The binder covers a surface of the ChrR-like cupin domain-containing protein from Pseudomonadota where loops, strands and a helix meet. Phenylalanines, leucines and valines form a nonpolar patch there, with aspartates and glutamates around it. The binder is a helical minibinder of 85 residues.

Target sequence: MSHSPNRNAFTHDIAWHPLGDFPHFQYNVLAVDLEREITDFLIRYEPNGRIFLHRHRSDTHTLVIQGEHRVFEPDGALKEIRPTGSYTTATADAPPHSEGGGADGAIVAYSTRGSADGVLFDVMDEAGSVVAQLSLADVAGLFDAQGRVPGR

Starting binder sequence: SLAEIVQAYFRAIYRLSKEIRRIGDSPEKRKLKRKLRRLRKELVKEFEKYEKELKEEVKKNPSLRVRFVAALGEPLLRYYKRLAR

Co-folded model of the target and the binder:
């Protein structure tokens, strides 16, 4: 099966990792700076794929580098469509949302700064309860597990 | 719960690591580094127990919480074992 953005040199250099058995998206952690509380990572959303409901606990800057990024309200209603090239910023603790890709998927670059006592994301169920958290340490562990980063 | 215990260790380790990075070389810093190593070893033990319990839960009726934590399990266990040596 060919790569969706197969003529893009960027995608030829990126190894995409699933998060466990979650379908519809993959990641690549680009950098982690625990001292400055900075993470940079990519998410690839499959066509019409979506990630679970969450709340960012850090200031987050995003850039849509391929495809169409979709943002959803907790009830599933489409909130925003961000085409390729869209750059957005959001402060920590904005209302929860889910995210996904359009009909051709999306590749989105994220850069986070800061944390809530080490926490980057609250993972939430449909009732809005926090059921898990993703921390700076978790991202460092994922980065370590990749074994490969540009320049290493 | 065991999940909450593991998360508490993650937070404690994070806070201690941050404090250690702010301190210059000293007997105090070395003492804190030893404490950090002990906490990481304790986390590894708790996480191994949790991972066993989690594998059974995943087979039956995995909630979002179970699926998410299971997804992080192996990478994090390997990472913390490396740091605890």
């Amino acid at each position: 099966m060919s790569h969706s953005p197969n003529r893009n040199a960027f995608t030829h250099d990126i190894a995409w990792h699933p998060l466990g058995d979650f379908p519809h998206f993959q990641y690549n952690v680009l950098a982690v700076d625990l001292e400055r509380e900075i993470t940079d990572f990519l998410i690839r959303y499959e066509p019409n794929g979506r990630i679970f409901l969450h709340r960012h606990r850090s200031d987050t800057h995003t850039l849509v580098i391929q495809g169409e990024h979709r943002v959803f309200e907790p009830d599933g209603a489409l909130k925003e469509i961000r085409p390729t090239g869209s750059y957005t910023t959001a402060t920590a603790d904005a209302p929860p949302h889910s995210e996904g890709g359009g009909a051709d998927g999306a590749i989105v670059a994220y850069s986070t700064r800061g944390s809530a006592d080490g926490v980057l994301f609250d993972v939430m169920d449909e009732a809005g309860s926090v059921v898990a958290q993703l921390s700076l340490a978790d991202v460092a562990g994922l980065f370590d597990a990749q074994g490969r980063v540009p320049g290493r | 719960s065991l999940a909450e215990i593991v998360q508490a260790y993650f937070r404690a380790i994070y806070r201690l690591s941050k404090e250690i990075r702010r301190i210059g070389d000293s007997p105090e810093k070395r003492k804190l580094k030893r404490k950090l190593r002990r906490l990481r070893k304790e986390l590894v033990k708790e996480f191994e127990k949790y991972e066993k319990e989690l594998k059974e839960e995943v087979k039956k009726n995995p909630s979002l919480r179970v699926r998410f934590v299971a997804a992080l399990g192996e990478p994090l266990l390997r990472y913390y074992k490396r740091l605890a040596r």

Every complex described here is modelled, and every binding outcome is a prediction from those models, not a measurement.

In the starting design, binder helix 3 lays Leu64, Phe68, Ala71 and Leu72 across the patch, which includes target Leu19, Phe22, Phe52, Val123 and Leu134, and continues along the target helix to Asp144. Binder helix 1 pairs Arg11 and Arg15 with target Asp117, and Lys18 with target Glu37. Each candidate applies script-chosen edits to the best design so far and is compared with it. Edits are carried forward only when the prediction improves.

Here is what Leu72Asn does to this binder: it sharply lowers predicted affinity. The leucine in helix 3 rests against target Leu134, Asp138 and Leu142, whereas the asparagine variant cannot be placed reliably on the target. A polar amide probably sits poorly between leucines, which offer no side-chain hydrogen bonds to replace those it makes with water. Leucine stays.

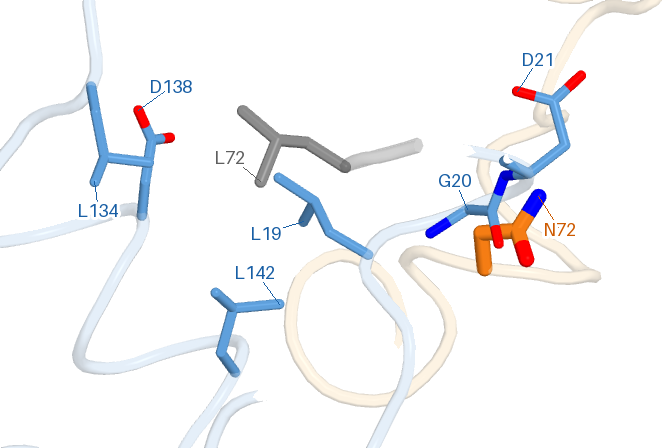
Leu72Asn laid onto the earlier design's pose near target Leu134, Asp138 and Leu142, with the old side chain in gray, the new one in orange and target residues in blue. Dashes in these pictures mark polar contacts in a single prediction; the discussion ignores those that don't recur across predictions.

When it comes to Arg82Lys, predicted binding gets much better. Both side chains, near the end of helix 3, form a salt bridge with target Asp144, but lysine also packs against it. Elsewhere, binder Tyr14, Leu72 and Leu76 gain packing with target Glu37, Leu19 and Ala137, respectively. The slimmer cation may let the binder settle more closely while preserving the charge pair. This candidate becomes the best design so far.

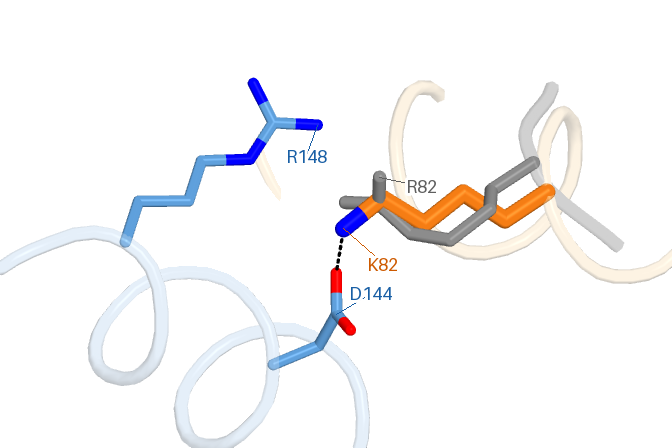
Arg82Lys beside target Asp144 and Arg148.

The model suggests that Leu64Ile with Phe68Ile leaves affinity far lower than before. Both helix 3 positions still touch target Phe22, Phe52 and Val123, but position 64 loses target Val131, and position 68 loses target Leu19 and Gln133. Isoleucine branches close to the backbone and lacks the broad face of a ring, so it plausibly fills this patch less well. Neither edit can be blamed alone, and both are dropped.

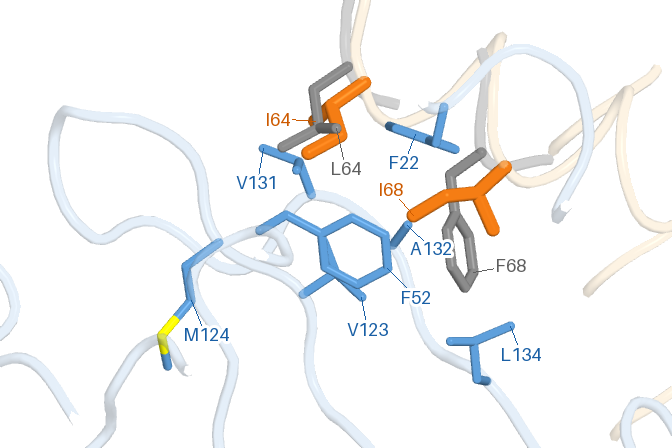
Leu64Ile and Phe68Ile with target Phe22, Phe52, Val123 and Val131.

The outcome of Phe10Glu with Tyr14His is a predicted improvement in engagement of the target. In helix 1, Phe10 has no steady partner, while glutamate hydrogen bonds to target Ser135, albeit near the like charge of target Asp138. Histidine keeps the tyrosine's packing against target Glu37, Asp117 and Gly118, exchanging a hydrogen bond to Glu37 for one to the Gly118 backbone. Binder Arg65 also gains a hydrogen bond to the backbone of target Val131. These polar contacts may account for the gain, though the share of each edit is unresolved. Both are carried forward.

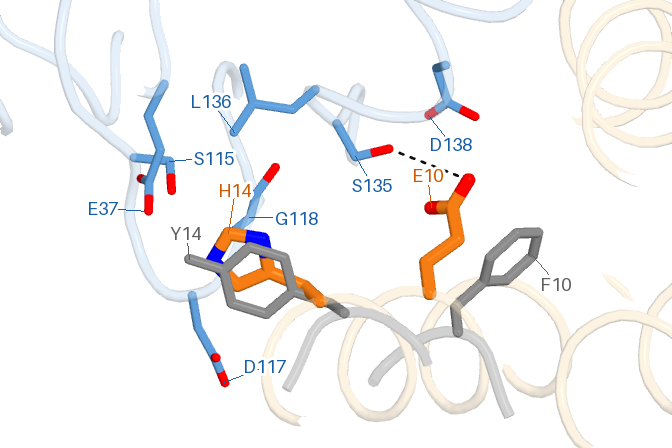
Phe10Glu and Tyr14His with target Glu37, Asp117, Gly118, Ser135 and Asp138.

What Tyr79Phe does is leave predicted affinity about the same. The helix 3 ring still lies against target Ala140, Gly141 and Asp144, and now touches target Leu34 as well. The hydroxyl therefore seems dispensable, but without a gain the design keeps tyrosine.

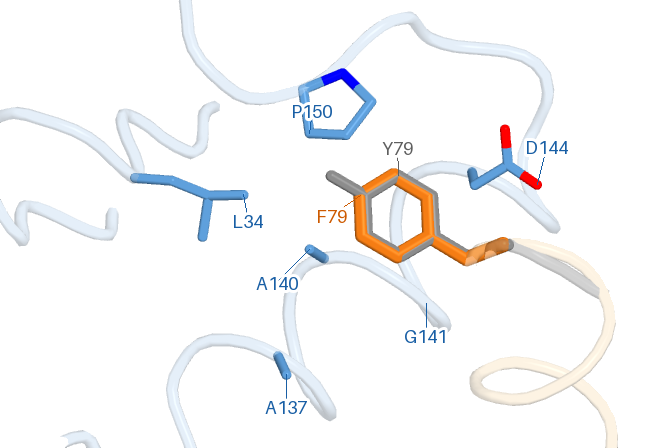
Tyr79Phe with target Leu34, Ala140, Gly141 and Asp144.

As for Arg21Lys with Leu64Phe, predicted binding stays roughly where it was. Lysine in helix 1 leans on target Glu35 as arginine does, and phenylalanine adds target Phe52 to the contacts of position 64. Meanwhile, binder Glu10 loses its hydrogen bond to target Ser135. The patch appears to have room for a larger residue at binder position 64, but the pair is not adopted.

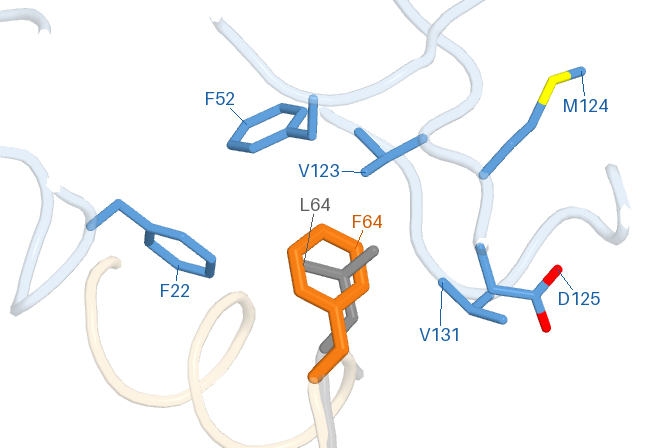
Leu64Phe with target Phe22, Phe52, Val123 and Val131.

The model suggests that Val69Leu leaves affinity essentially unchanged. Although this position lies among the interface residues of helix 3, neither side chain makes steady contact with the target, so the extra carbon presumably has nothing to engage. Valine remains.

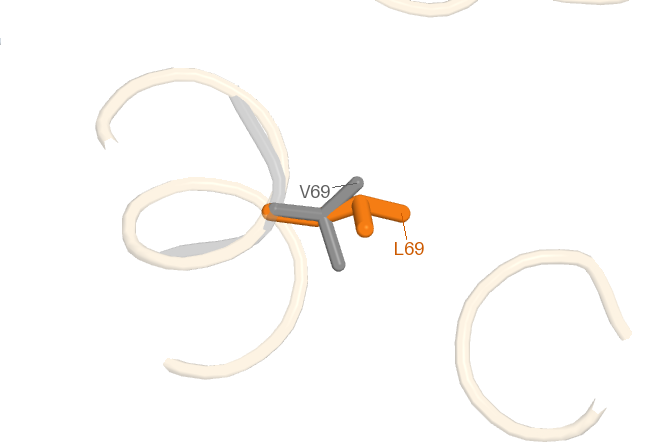
Val69Leu, with no target residue close enough to be drawn.

The outcome of Leu76Glu is a large loss of predicted binding. The helix 3 leucine touches target Ala137, and with glutamate the model finds no dependable arrangement of the complex. The edit removes a nonpolar contact and would put a negative charge near target Asp138, making repulsion a likely contributor. It is discarded.

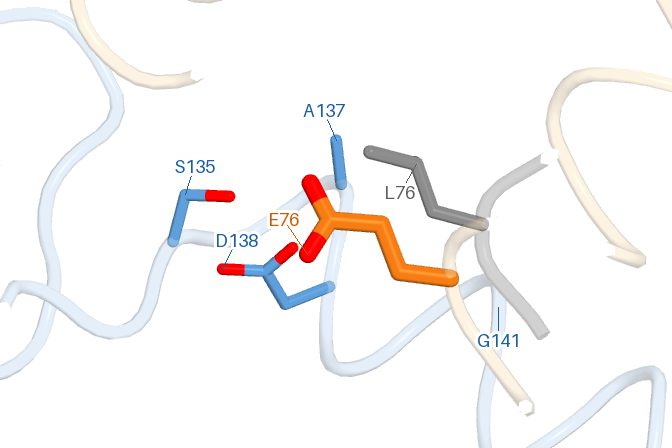
Leu76Glu laid onto the earlier design's pose near target Ala137, Asp138 and Gly141.

Here is what Lys29Arg and Leu76Phe do together: they greatly lower predicted affinity. Position 29, in helix 2, has no steady target contact with either side chain. Phenylalanine at 76 gives up target Ala137 and only grazes target Asp138, while binder Glu10 and Arg65 lose their hydrogen bonds to the target. A ring that fits poorly against the target helix is the likelier cause, although this candidate does not isolate it. Neither edit is kept.

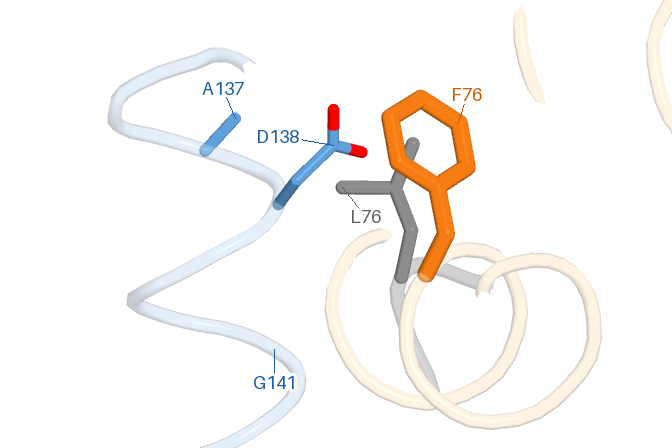
Leu76Phe with target Ala137, Asp138 and Gly141.

When it comes to Arg65Gln with Arg67Asn, predicted binding holds about level. In helix 3, glutamine preserves both the packing and the backbone hydrogen bond with target Val131. Asparagine stays against target Phe22 but gives up the salt bridge to target Asp21, which suggests that this charge pair is not essential. Both arginines remain in the best design so far.

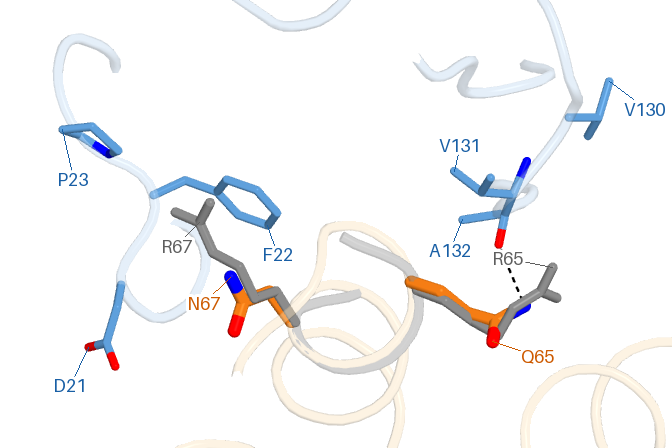
Arg65Gln and Arg67Asn with target Asp21, Phe22 and Val131.

According to the model, Leu64Met leaves affinity about where it was. Methionine retains target Phe22 and Val131 and trades target Val123 for Phe52. One flexible nonpolar chain appears to serve about as well as the other here, and leucine is retained.

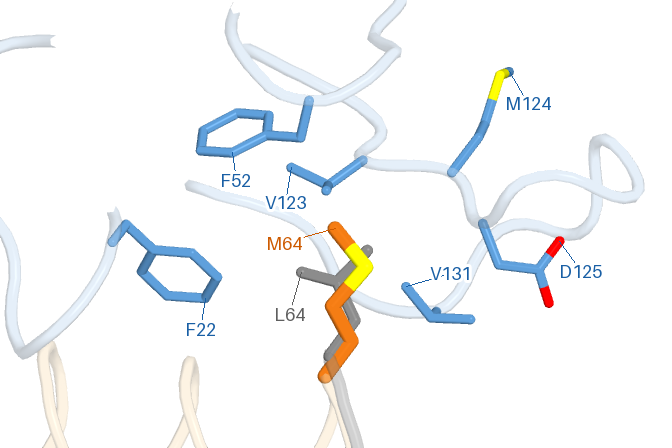
Leu64Met with target Phe22, Phe52, Val123 and Val131.

The outcome of His14Glu for engagement of the target is a predicted loss. The histidine's packing with target Glu37, Asp117 and Gly118 disappears along with its backbone hydrogen bond, leaving a carboxylate close to that of Glu37. Binder Arg11 and Arg15 also stop packing against target Asp117. Repulsion from this acidic region probably loosens helix 1, and histidine stays.

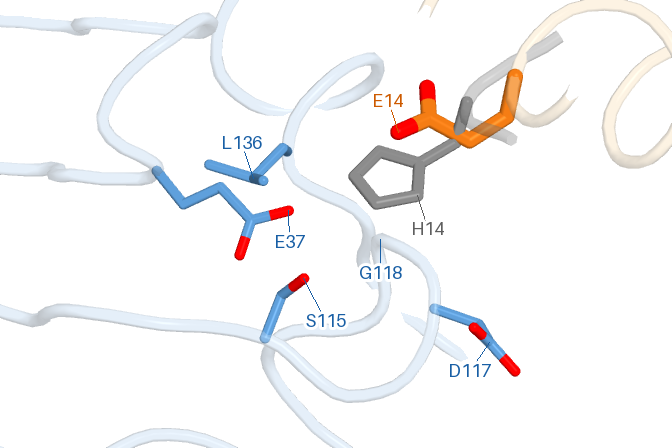
His14Glu with target Glu37, Asp117 and Gly118.

What Glu10Lys does is keep predicted affinity much the same. Lysine replaces the hydrogen bond to target Ser135 with a salt bridge to target Asp138, removing a like-charge pairing. However, binder Arg65 loses its hydrogen bond to target Val131, and binder Leu72 its contact with Asp138. These changes may cancel, or charge at position 10 may matter little. The edit is not carried forward.

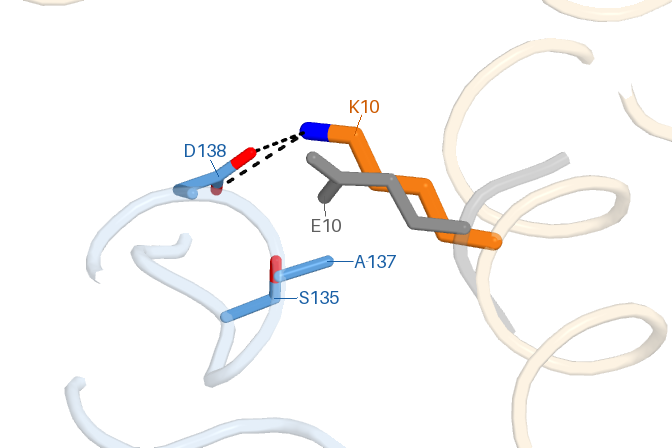
Glu10Lys with target Ser135, Ala137 and Asp138.

With Leu72Val, predicted binding stays about where it was. The shorter side chain keeps target Asp138 but no longer reaches target Leu134 or Leu142, while binder Phe68 picks up target Gln133 and Leu134. Set beside the asparagine result, this suggests that nonpolar character matters more than length at position 72. The design keeps leucine.

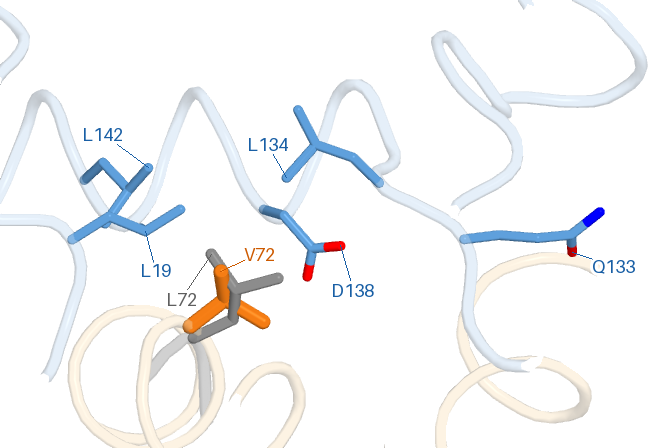
Leu72Val with target Leu134, Asp138 and Leu142.

The model suggests that Gln7His with Lys18Thr leaves affinity lower than before. In helix 1, Gln7 merely brushes target Ala132 and Gln133, whereas Lys18 forms a salt bridge with target Glu37. Neither replacement holds a steady contact, and binder His14 also loses its packing with Glu37. The missing salt bridge is the more plausible cause, though the edits are not tested separately. Both are set aside.

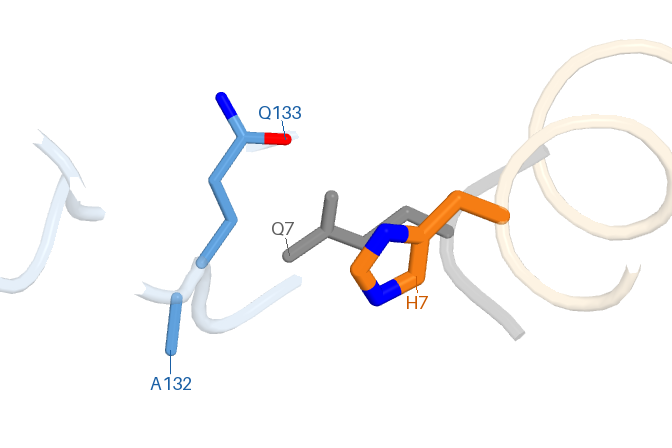
Gln7His with target Ala132 and Gln133.

The outcome of Glu10Arg with His14Tyr is no appreciable change in predicted binding. Arginine keeps the hydrogen bond to target Ser135 and adds a salt bridge to target Asp138, while tyrosine hydrogen bonds to both target Glu37 and the backbone of target Gly118. Losses elsewhere, including the packing of binder Arg11 and Arg15 against target Asp117, may offset these additions. The pair is not adopted.

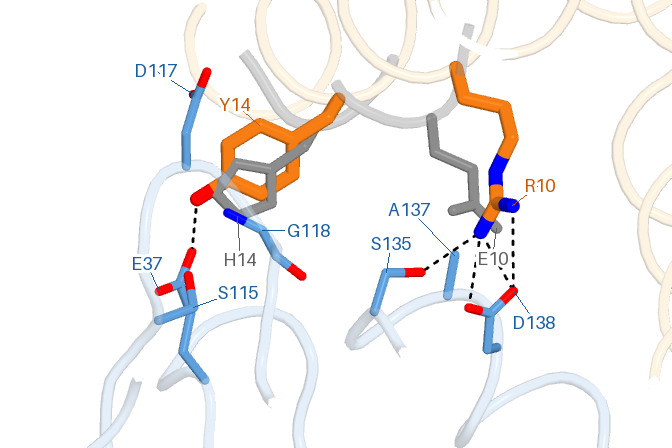
Glu10Arg and His14Tyr with target Glu37, Gly118, Ser135 and Asp138.

Here is what Leu64Met and Phe68Tyr do to this binder: they lower predicted affinity. Methionine reaches target Phe52, Met124 and Asp125 but leaves Val123, and the ring at 68 loses target Phe52 while gaining Leu134. Because Leu64Met alone is about neutral, the tyrosine is implicated, by itself or in combination. Its hydroxyl may be costly to bury in the nonpolar patch. Both edits are dropped.

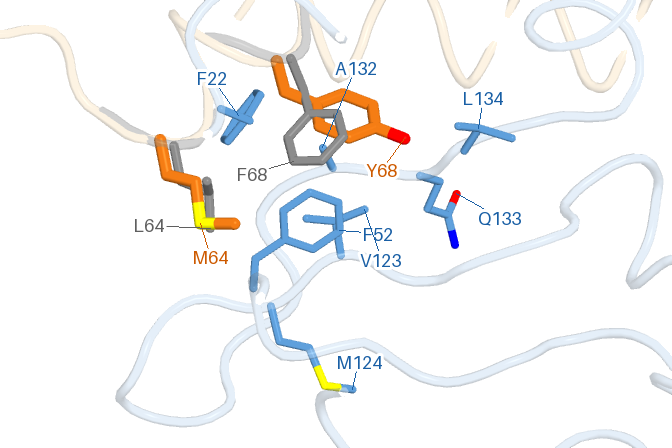
Leu64Met and Phe68Tyr with target Phe22, Phe52, Val123 and Leu134.

When it comes to Arg15Tyr, predicted binding gets worse. Tyrosine in helix 1 still lies against target Asp117, but offers a hydrogen bond in place of a salt bridge, and binder His14 loses its packing with target Glu37. A neutral donor seems a poor substitute for a cation beside this aspartate, and arginine stays.

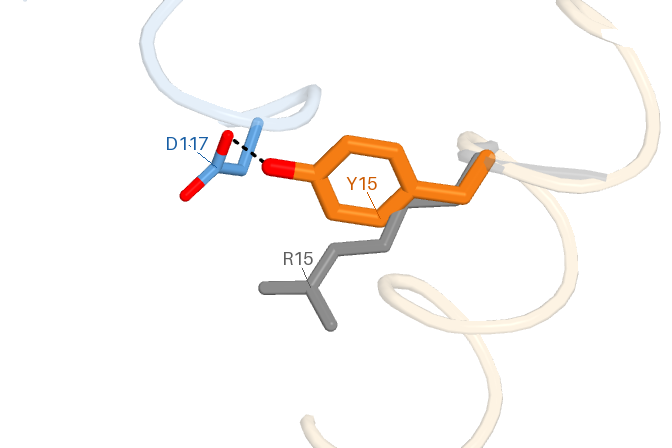
Arg15Tyr beside target Asp117.

The best design overall carries Phe10Glu, Tyr14His and Arg82Lys. Its interface is modelled with confidence, and it is predicted to bind far better than the starting design.

Final binder sequence: SLAEIVQAYERAIHRLSKEIRRIGDSPEKRKLKRKLRRLRKELVKEFEKYEKELKEEVKKNPSLRVRFVAALGEPLLRYYKKLAR

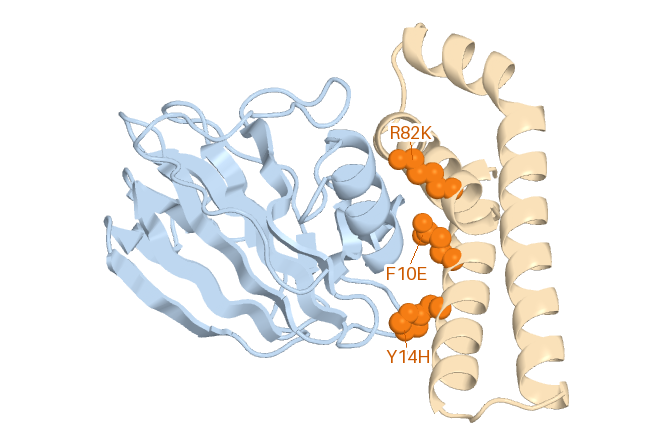
The whole final complex, with the target in pale blue, the binder in pale orange and the side chains changed by Phe10Glu, Tyr14His and Arg82Lys as orange spheres.

The predictions favor a binder that covers the target's nonpolar patch with well-fitted hydrophobic side chains. On binder helix 3, this means phenylalanine at 68, leucine or valine at 72 and leucine at 76. Position 64 accepts leucine, methionine or apparently phenylalanine, and either tyrosine or phenylalanine serves at 79.

Around the patch, they favor cations facing particular acids: binder Arg15 at target Asp117, probably binder Lys18 at target Glu37, and lysine over arginine at binder position 82, opposite target Asp144. Binder position 14 suits a ring that can hydrogen bond, such as histidine or, alongside Arg10, tyrosine. Position 10 takes a long polar side chain of either charge, and the arginines at 65 and 67 appear replaceable by amide side chains.

The predictions disfavor asparagine at binder position 72, glutamate at 14 or 76 and tyrosine at 15. On the weaker evidence of paired edits, they also disfavor phenylalanine at 76, tyrosine at 68, threonine at 18 and isoleucines at both 64 and 68.